Client: What is the target, and where on it does the binder sit?

Consultant: It is listed as the cell division protein ZipA from Gammaproteobacteria, and the chain used may be only one domain of it. The modelled site is a greasy patch built from the target's Phe51, Phe54, Leu55, Phe134, Val139, Val143 and Leu146, with charged residues of both signs around it.

Client: These are the starting sequences. The binder is a nanobody.
Target: MNMLGTLYFMTGKMGAGKSTFAERYAREHSVALISEDAWLAALYPDEIRNFSDFLDRHKRLLSVMQPHIQSLLQVGTSVILDFPANTVAARQGFKQLAEAVGANHQLFHLDVADELCLSRLETRRTEQPERAHFDTPEVFEQVTALFEEPTSDEALNVTVVTHTG
Starting binder: EVQLVESGGGLVQAGGSLRLSCAASGSLDDALIVGWYRQAPGKQRVVVASINIGGNTHYSNSVKGRFTISRDNAKNTVYLQMNSLKPEDTAVYYCWLIFPNLNYYWGQGTQVTVSS

The two are predicted to dock like this:
Amino acid sequence: MNMLGTLYFMTGKMGAGKSTFAERYAREHSVALISEDAWLAALYPDEIRNFSDFLDRHKRLLSVMQPHIQSLLQVGTSVILDFPANTVAARQGFKQLAEAVGANHQLFHLDVADELCLSRLETRRTEQPERAHFDTPEVFEQVTALFEEPTSDEALNVTVVTHTG
Amino acid sequence: EVQLVESGGGLVQAGGSLRLSCAASGSLDDALIVGWYRQAPGKQRVVVASINIGGNTHYSNSVKGRFTISRDNAKNTVYLQMNSLKPEDTAVYYCWLIFPNLNYYWGQGTQVTVSS
Repeated sequence: MNMLGTLYFMTGKMGAGKSTFAERYAREHSVALISEDAWLAALYPDEIRNFSDFLDRHKRLLSVMQPHIQSLLQVGTSVILDFPANTVAARQGFKQLAEAVGANHQLFHLDVADELCLSRLETRRTEQPERAHFDTPEVFEQVTALFEEPTSDEALNVTVVTHTG
Repeated sequence: EVQLVESGGGLVQAGGSLRLSCAASGSLDDALIVGWYRQAPGKQRVVVASINIGGNTHYSNSVKGRFTISRDNAKNTVYLQMNSLKPEDTAVYYCWLIFPNLNYYWGQGTQVTVSS
């Protein structure tokens, strides 16, 4: 019997705590953490100074990361992705990435109440003042308007996660 | 070298107008939200206007009715039309955007000074 890894990915509103959850889950369950932002920062220090640089480096990184993820799954290593899957298309893409090698997937839906998300953004404003102007209710509302809630029609394996505090 | 370049700032008398421009070094088609924030000396940074990918706009109460945000996707440019300027509008104005990975990108700013 082949023991394949599971691909974990996350959906959740701005301020839901996705990165913190992924880091903790990876540590506690011996799952490989893959963070695009961390890899871009390590591979391209001081190179991503604008949106165009990001788009180019993002594309290069994905061309290596996607086959690598599949290789890990095939040898029985589970992987959690530290970046959002907040649209149906994004979640289907990650599901298909696992299915292409016969591996299972699991979506963590960080279904955190708006009030808690906003509270966490307010705390982040005080801790990271250089970015505080983005962590506002106005930005949250505009980003949330574009969020696509997971539905059963997507045929995903979903674990709902809520945070109390 | 600069991902978002603001221009159009300067010195203007109270009641006057300025139009700020923000030129992006890449396509804005996928930007979830583009907008402007400002920081006056000794004050916190405040978002003053934004427009999301669906065309919905938001304005802070202090600028509502006086400022208008727009975007020209063909030119990868965002504009802020500022009318009926007040001394309280004196600040450095920064263009910013949010990409679908929820990362933020912003420019170096342009100074707006409104004299009484």

Consultant: Numbering here simply runs along each chain. In the starting model, binder CDR3 does much of the work: Leu97, Phe99 and Tyr105 cover the target's Phe51, while Trp96 and Tyr104 cover its Phe134. CDR2 reaches the target's Gln142 and Leu146. Structures, gains, losses and ties alike are computed estimates, not measurements.

Client: State how the Leu32 to Val and Asn101 to Met substitutions alter the interaction between the binder and the target.

Consultant: The interaction is predicted to be diminished, so the start stays the best design so far. Leu32, in CDR1, rests on the target's Leu146; Asn101, in CDR3, only grazes Asp37, Phe54 and Pro84. The pair's new contacts can't be read, because the model doesn't place this variant reliably. The cause stays open.

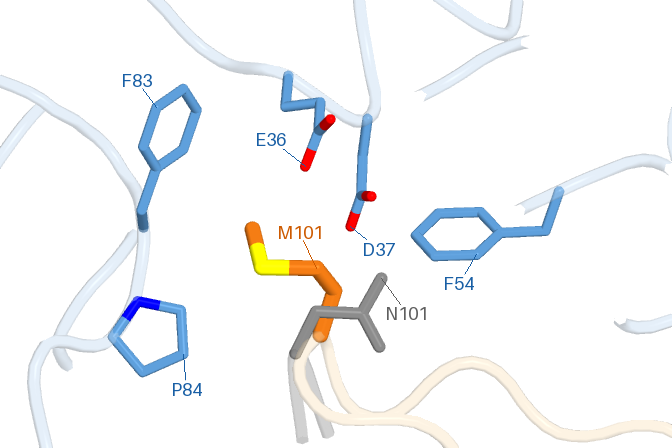
Binder Asn101 to Met, old side chain gray and new one orange, near target residues Asp37, Phe54 and Pro84 in blue. Only one of the repeated predictions is pictured each time, with dashes for its possible hydrogen bonds; only those that persist from model to model count as bonds in the text.

Client: Could you possibly give me your verdict on Ser27 to Phe with Tyr104 to Arg: a help, a hindrance, or neither for binding the target?

Consultant: A hindrance, by prediction, and the design is dropped. Ser27, in CDR1, hardly meets the target. Tyr104, in CDR3, stacks against the target's Phe134 and hydrogen-bonds to that residue's backbone and to Asp135. Arg104 has no trustworthy placement, but a charged side chain probably suits a spot beside Phe134 poorly.

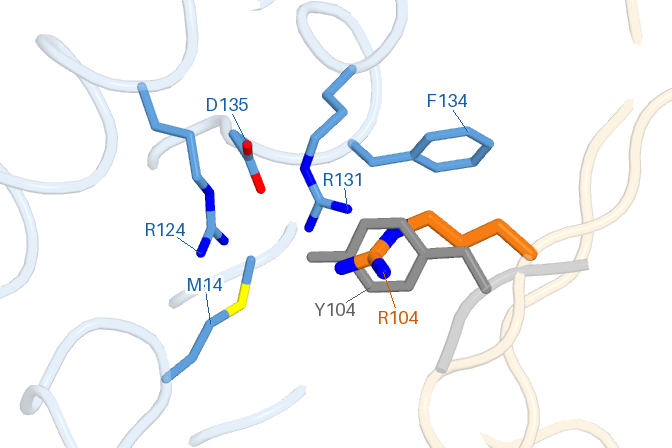
Binder Tyr104 to Arg, near target residues Arg131, Phe134 and Asp135.

Client: How do Leu102 to Glu and Tyr104 to Ile, made together, change affinity for the target?

Consultant: They probably raise it, by a large predicted margin, and this becomes the best design so far. Leu102, in CDR3, sat on the target's Pro84; Glu102 instead touches Met14 and forms a salt bridge with Lys18. Ile104 gives up Tyr104's hydrogen bonds but still covers Phe134, where the binder's Val47 now joins it. Opposite charges meeting at Lys18 plausibly help, though the two substitutions can't be separated here.

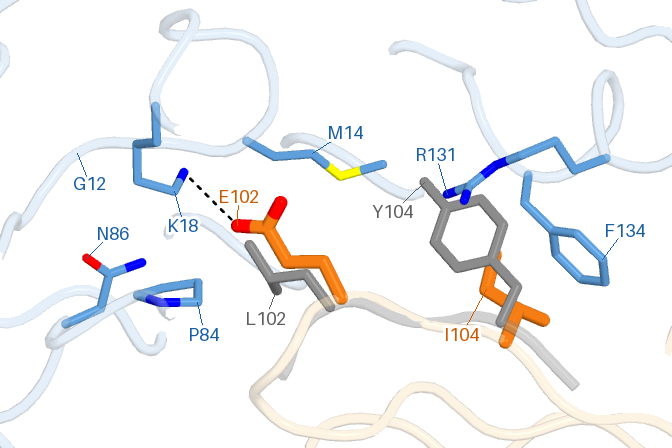
Binder Leu102 to Glu and Tyr104 to Ile, near target residues Met14, Lys18, Pro84 and Phe134.

Client: Would Glu102 to Phe with Ile104 to His be considered an affinity-maturing change?

Consultant: No, it is predicted to erode affinity severely, and both residues stay as they were. Phe102 can't form the salt bridge to the target's Lys18, and His104 puts a polar ring where Ile104 covered Phe134. Either could be the cause; the variant's own pose is too uncertain to say.

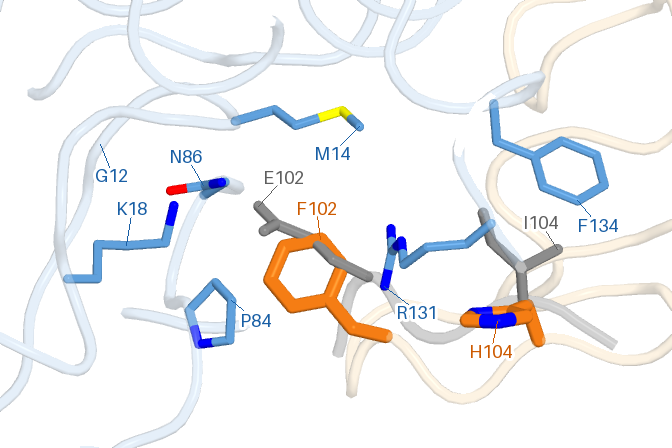
Binder Glu102 to Phe and Ile104 to His, laid onto the earlier design's pose, near target residues Met14, Lys18 and Phe134.

Client: How would you describe the impact of Asn101 to Leu and Glu102 to Ile on binding?

Consultant: Negative, most likely, and strongly so in the predictions; the design is set aside. Asn101 lies against the target's Phe83, and Glu102 holds Lys18. Ile102 has no charge to offer that lysine, which may explain the drop, but Leu101 changed too and neither new side chain is placed dependably.

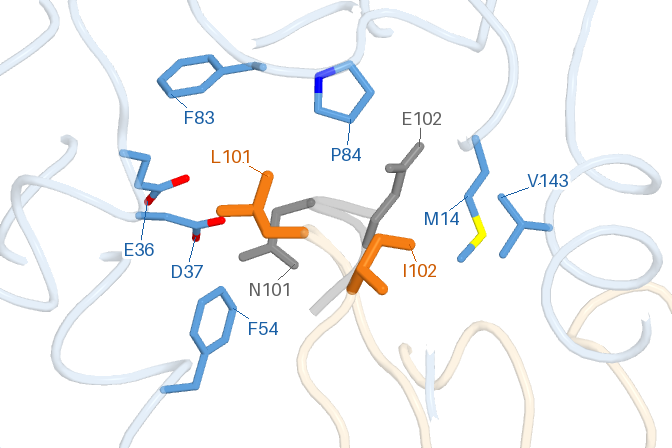
Binder Asn101 to Leu and Glu102 to Ile, near target residues Met14, Asp37, Phe83 and Pro84.

Client: State how Ser27 to Leu and Glu102 to Thr alter the interaction.

Consultant: It is greatly diminished, according to the predictions, and the best design so far is unchanged. Ser27 only brushes the target's Phe51 and Leu55. Thr102 is polar but uncharged, so it can't replace Glu102's salt bridge to Lys18. That is the likelier cause, though the model gives no firm view of the variant.

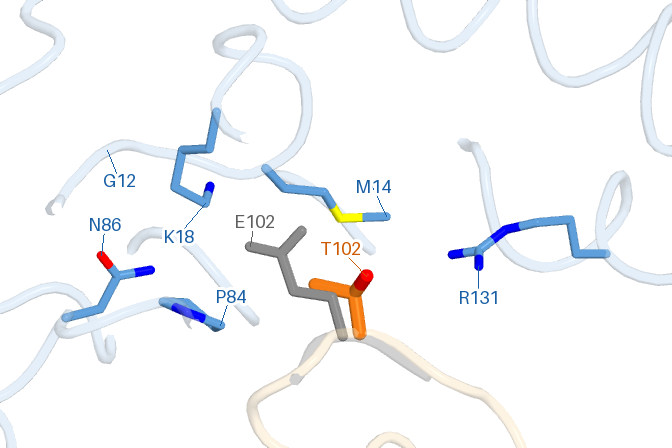
Binder Glu102 to Thr, near target residues Met14, Lys18 and Pro84.

Client: Your verdict on His58 to Tyr with Ile98 to Met: a help, a hindrance, or neither?

Consultant: A help, by prediction, and a plain one; both are carried forward. In CDR2, Tyr58 keeps His58's contacts with the target's Glu138 and Gln142. In CDR3, Ile98 scarcely met Val139 and Val143, whereas Met98 lies against Met14 and Val143. Met's longer, flexible side chain may account for that reach. Asn101 also gains a hydrogen bond to Asp37. The two substitutions share the credit.

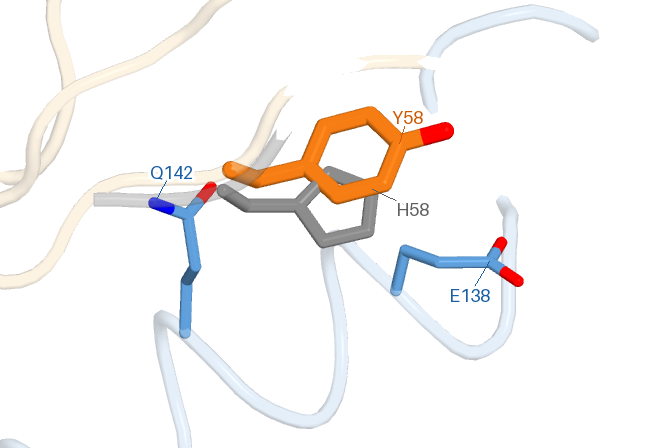
Binder His58 to Tyr, near target residues Glu138 and Gln142.

Client: How do Ile33 to Leu and Phe99 to Trp change affinity for the target?

Consultant: They probably lower it, with a large predicted loss, so neither is kept. Ile33, in CDR1, touches the target's Gln142. Phe99, in CDR3, sits on Phe51, Phe54 and His58. Trp99 may be too bulky for that spot, but its position isn't modelled with confidence, and Leu33 could share the blame.

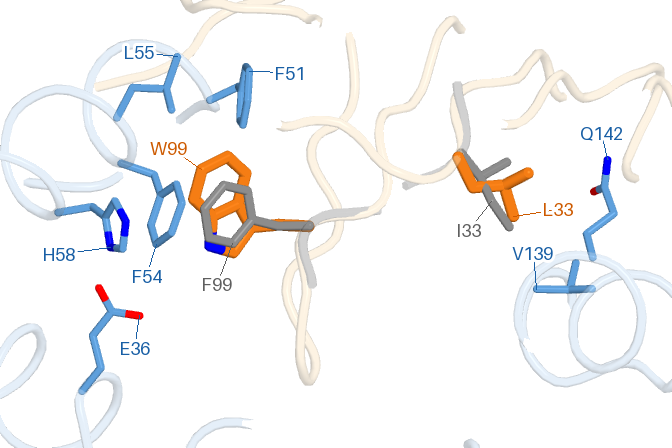
Binder Ile33 to Leu and Phe99 to Trp, laid onto the earlier design's pose, near target residues Phe51, Phe54, His58 and Gln142.

Client: Would Leu32 to Phe with Asn101 to His be considered affinity-maturing?

Consultant: No, the predictions have it eroding affinity badly, and the design is dropped. Phe32 keeps the target's Leu146 and adds Thr87. His101 trades the hydrogen bond to Asp37 for one to Glu36. Meanwhile three CDR2 residues, Ser50, Asn52 and Asn56, lose hydrogen bonds to Gln142. That loss may matter, but the contacts don't settle it.

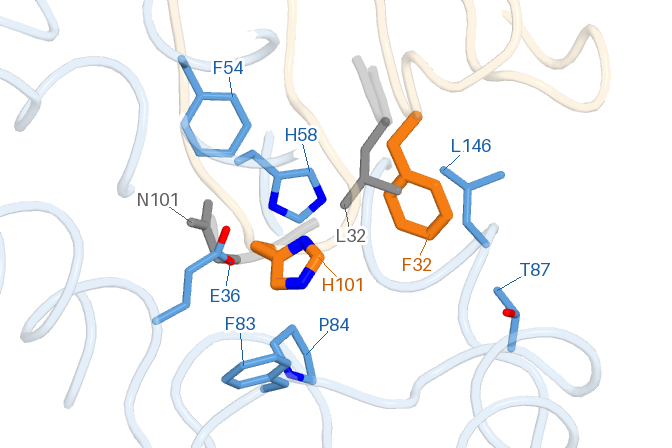
Binder Leu32 to Phe and Asn101 to His, near target residues Glu36, Phe83, Thr87 and Leu146.

Client: How would you describe the impact of Asn52 to Gln and Asn101 to Asp?

Consultant: Negative, most likely; the design is predicted to be worse and isn't kept. In CDR2, Gln52 preserves Asn52's contacts with the target's Gln142 and Leu146. Asp101 gives up the hydrogen bond to Asp37 and places a negative charge near both Glu36 and Asp37, so repulsion is a reasonable suspect.

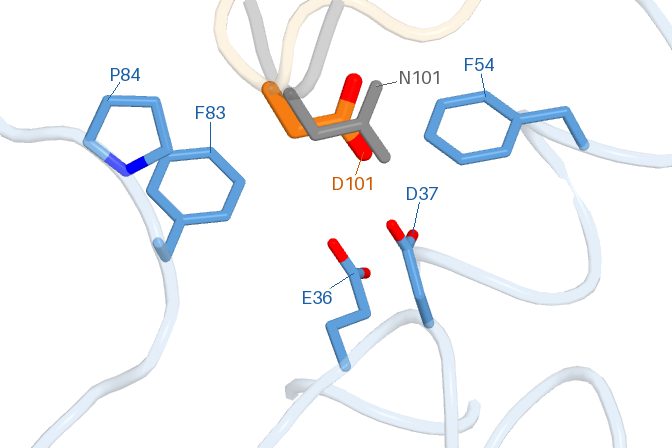
Binder Asn101 to Asp, near target residues Glu36, Asp37 and Phe83.

Client: State how Glu102 to Gln and Tyr105 to Lys alter the interaction.

Consultant: It is strongly diminished in the predictions, and both residues revert. Glu102 had salt bridges to the target's Lys18 and Arg124; Gln102, similar in size but uncharged, only meets Pro84. Lys105 leaves Phe51 and Phe54, which Tyr105 covered, for Ile48. Lost charge pairing and lost aromatic cover could each contribute.

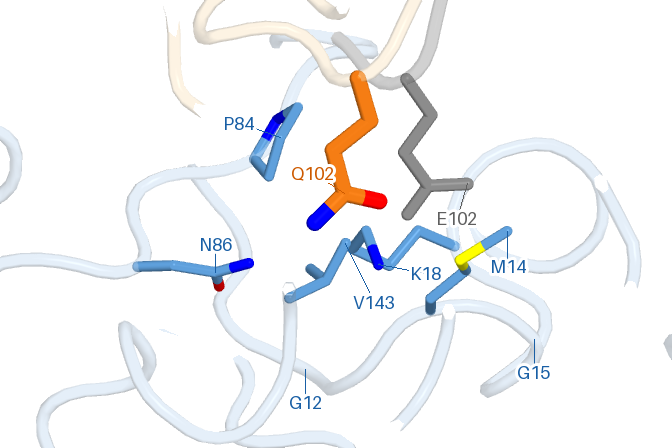
Binder Glu102 to Gln, near target residues Met14, Lys18 and Pro84.

Client: Asn52 to Leu, on its own: a help, a hindrance, or neither?

Consultant: A help, by prediction, and it joins the best design so far. Asn52 hydrogen-bonded to the backbone of the target's Gln142 and touched Leu146. Leu52 lies against both residues without that bond. Hydrogen bonds from Ser50, Asn56 and Asn101 disappear too, yet the design improves, perhaps because a greasy side chain suits Leu146 better.

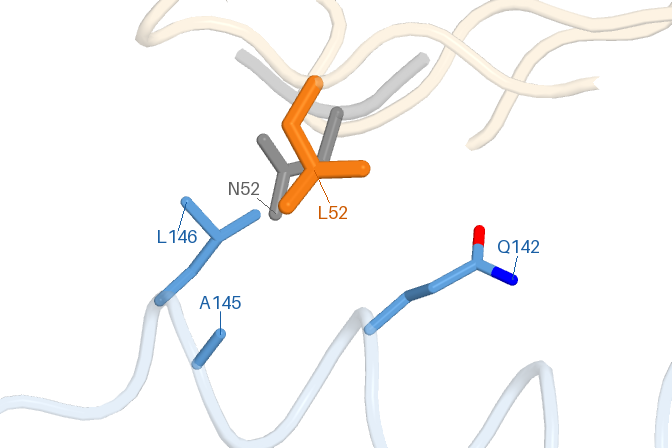
Binder Asn52 to Leu, near target residues Gln142, Ala145 and Leu146.

Client: How do Gly54 to Asn and Phe99 to Leu change affinity?

Consultant: They probably raise it, a plain predicted gain, and both are carried forward. In CDR2, Gly54 had no lasting contact, while Asn54 rests on the target's Leu146. Leu99 keeps Phe99's hold on Phe51 and Phe54 but loses Leu55. The added contact from Asn54 may help; how the gain divides is unknown.

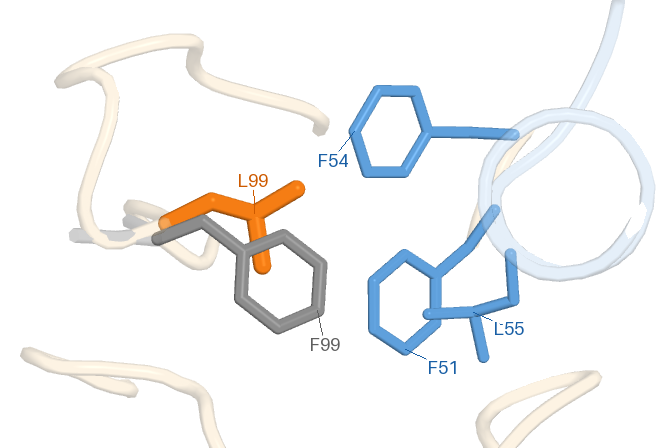
Binder Phe99 to Leu, near target residues Phe51, Phe54 and Leu55.

Client: Would Leu28 to Ile with Val34 to Thr be affinity-maturing?

Consultant: No, affinity is predicted to stay about flat, so the best design so far stands. Both positions are in CDR1. Residue 28 only skims the target's Phe51 either way, and residue 34 has no steady contact before or after, which fits the small effect. Binder Gln3 does lose its contacts with Phe51.

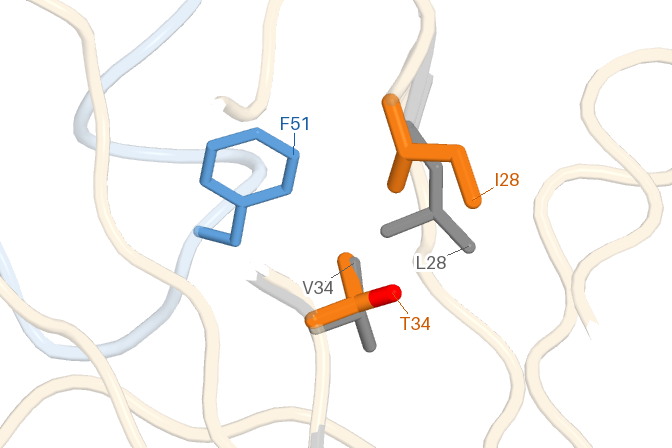
Binder Leu28 to Ile and Val34 to Thr, near target residue Phe51.

Client: And the impact of Leu28 to Ile with Asp29 to Ser?

Consultant: Negligible, most likely, in the predictions, and nothing is carried forward. Ile28 again just grazes the target's Phe51, and residue 29, also in CDR1, has no steady contact as Asp or Ser. Gln3 loses its hydrogen bond to the backbone of Phe51, without a clear cost.

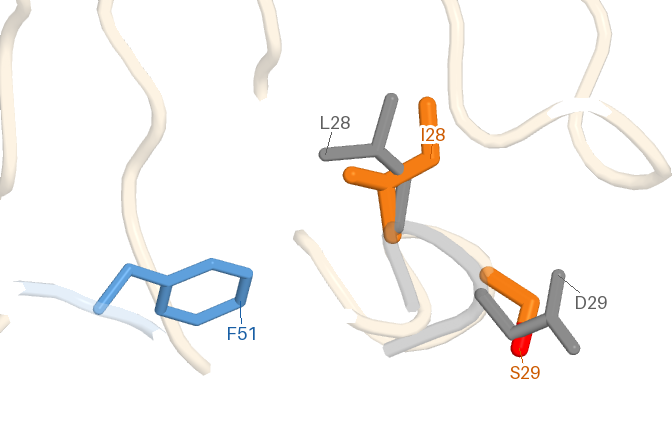
Binder Leu28 to Ile and Asp29 to Ser, near target residue Phe51.

Client: State how Ile104 to Tyr, made alone, alters the interaction.

Consultant: It is predicted to be greatly diminished, so Ile104 stays. Tyr104 still covers the target's Phe134 and adds Arg131, and the binder's Tyr37 gains a hydrogen bond to the backbone of His133. Against that, Val47 loses Phe134. The larger, more polar side chain may fit less well, though a count of contacts wouldn't suggest so large a drop.

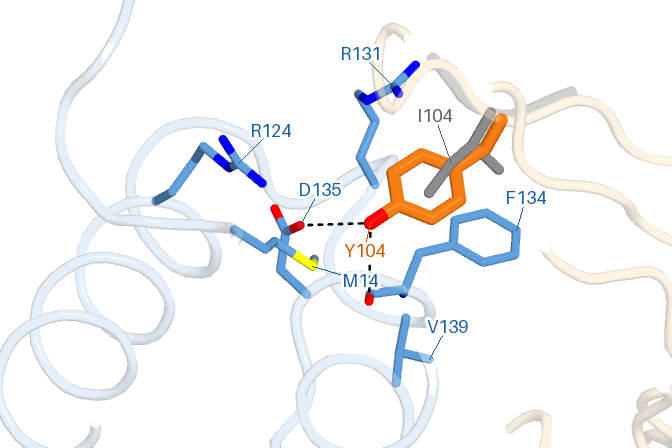
Binder Ile104 to Tyr, near target residues Arg131 and Phe134.

Client: Which design finishes as the overall best?

Consultant: The one that took in Gly54 to Asn and Phe99 to Leu, on top of the earlier gains. It is predicted to be far better than the start, with a confidently modelled interface.
Final binder: EVQLVESGGGLVQAGGSLRLSCAASGSLDDALIVGWYRQAPGKQRVVVASILINGNTYYSNSVKGRFTISRDNAKNTVYLQMNSLKPEDTAVYYCWLMLPNENIYWGQGTQVTVSS

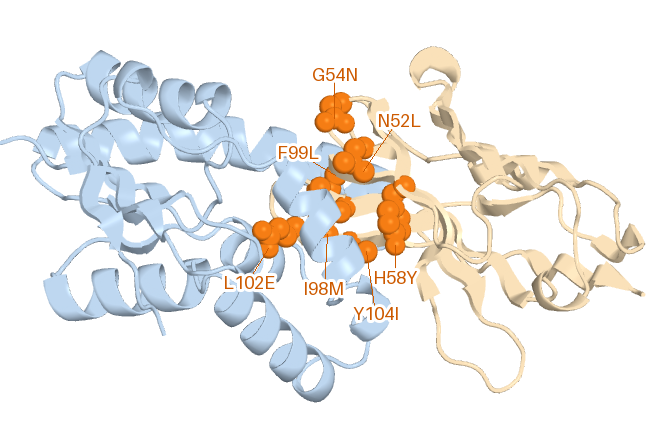
The whole final complex, target pale blue and binder pale orange, with side chains that differ from the start as orange spheres.

Client: So what does this target want from a binder?

Consultant: The predictions favor a negative charge at position 102, facing the target's Lys18: Phe, Ile, Thr and Gln there all came with large losses, though always beside another substitution. At 104 they favor Ile against Phe134; the Tyr test isolates that preference, while Arg and His failed in company. At 52, Leu does better than Asn over Gln142 and Leu146, again tested alone.

Other preferences are less certain. Tyr58, Met98, Asn54 and Leu99 arrived in winning pairs, so their separate worth is unknown. Keeping Tyr105 on Phe51 and Phe54 looks prudent, as does keeping Leu32 on Leu146. Asn101 is best left alone: Met, Leu, His and Asp all appeared in losing pairs, and an acid there faces Glu36 and Asp37. Positions 28, 29 and 34 seem to offer little. Above all, avoid giving up the charge at 102 or placing a bulky or polar side chain at 104.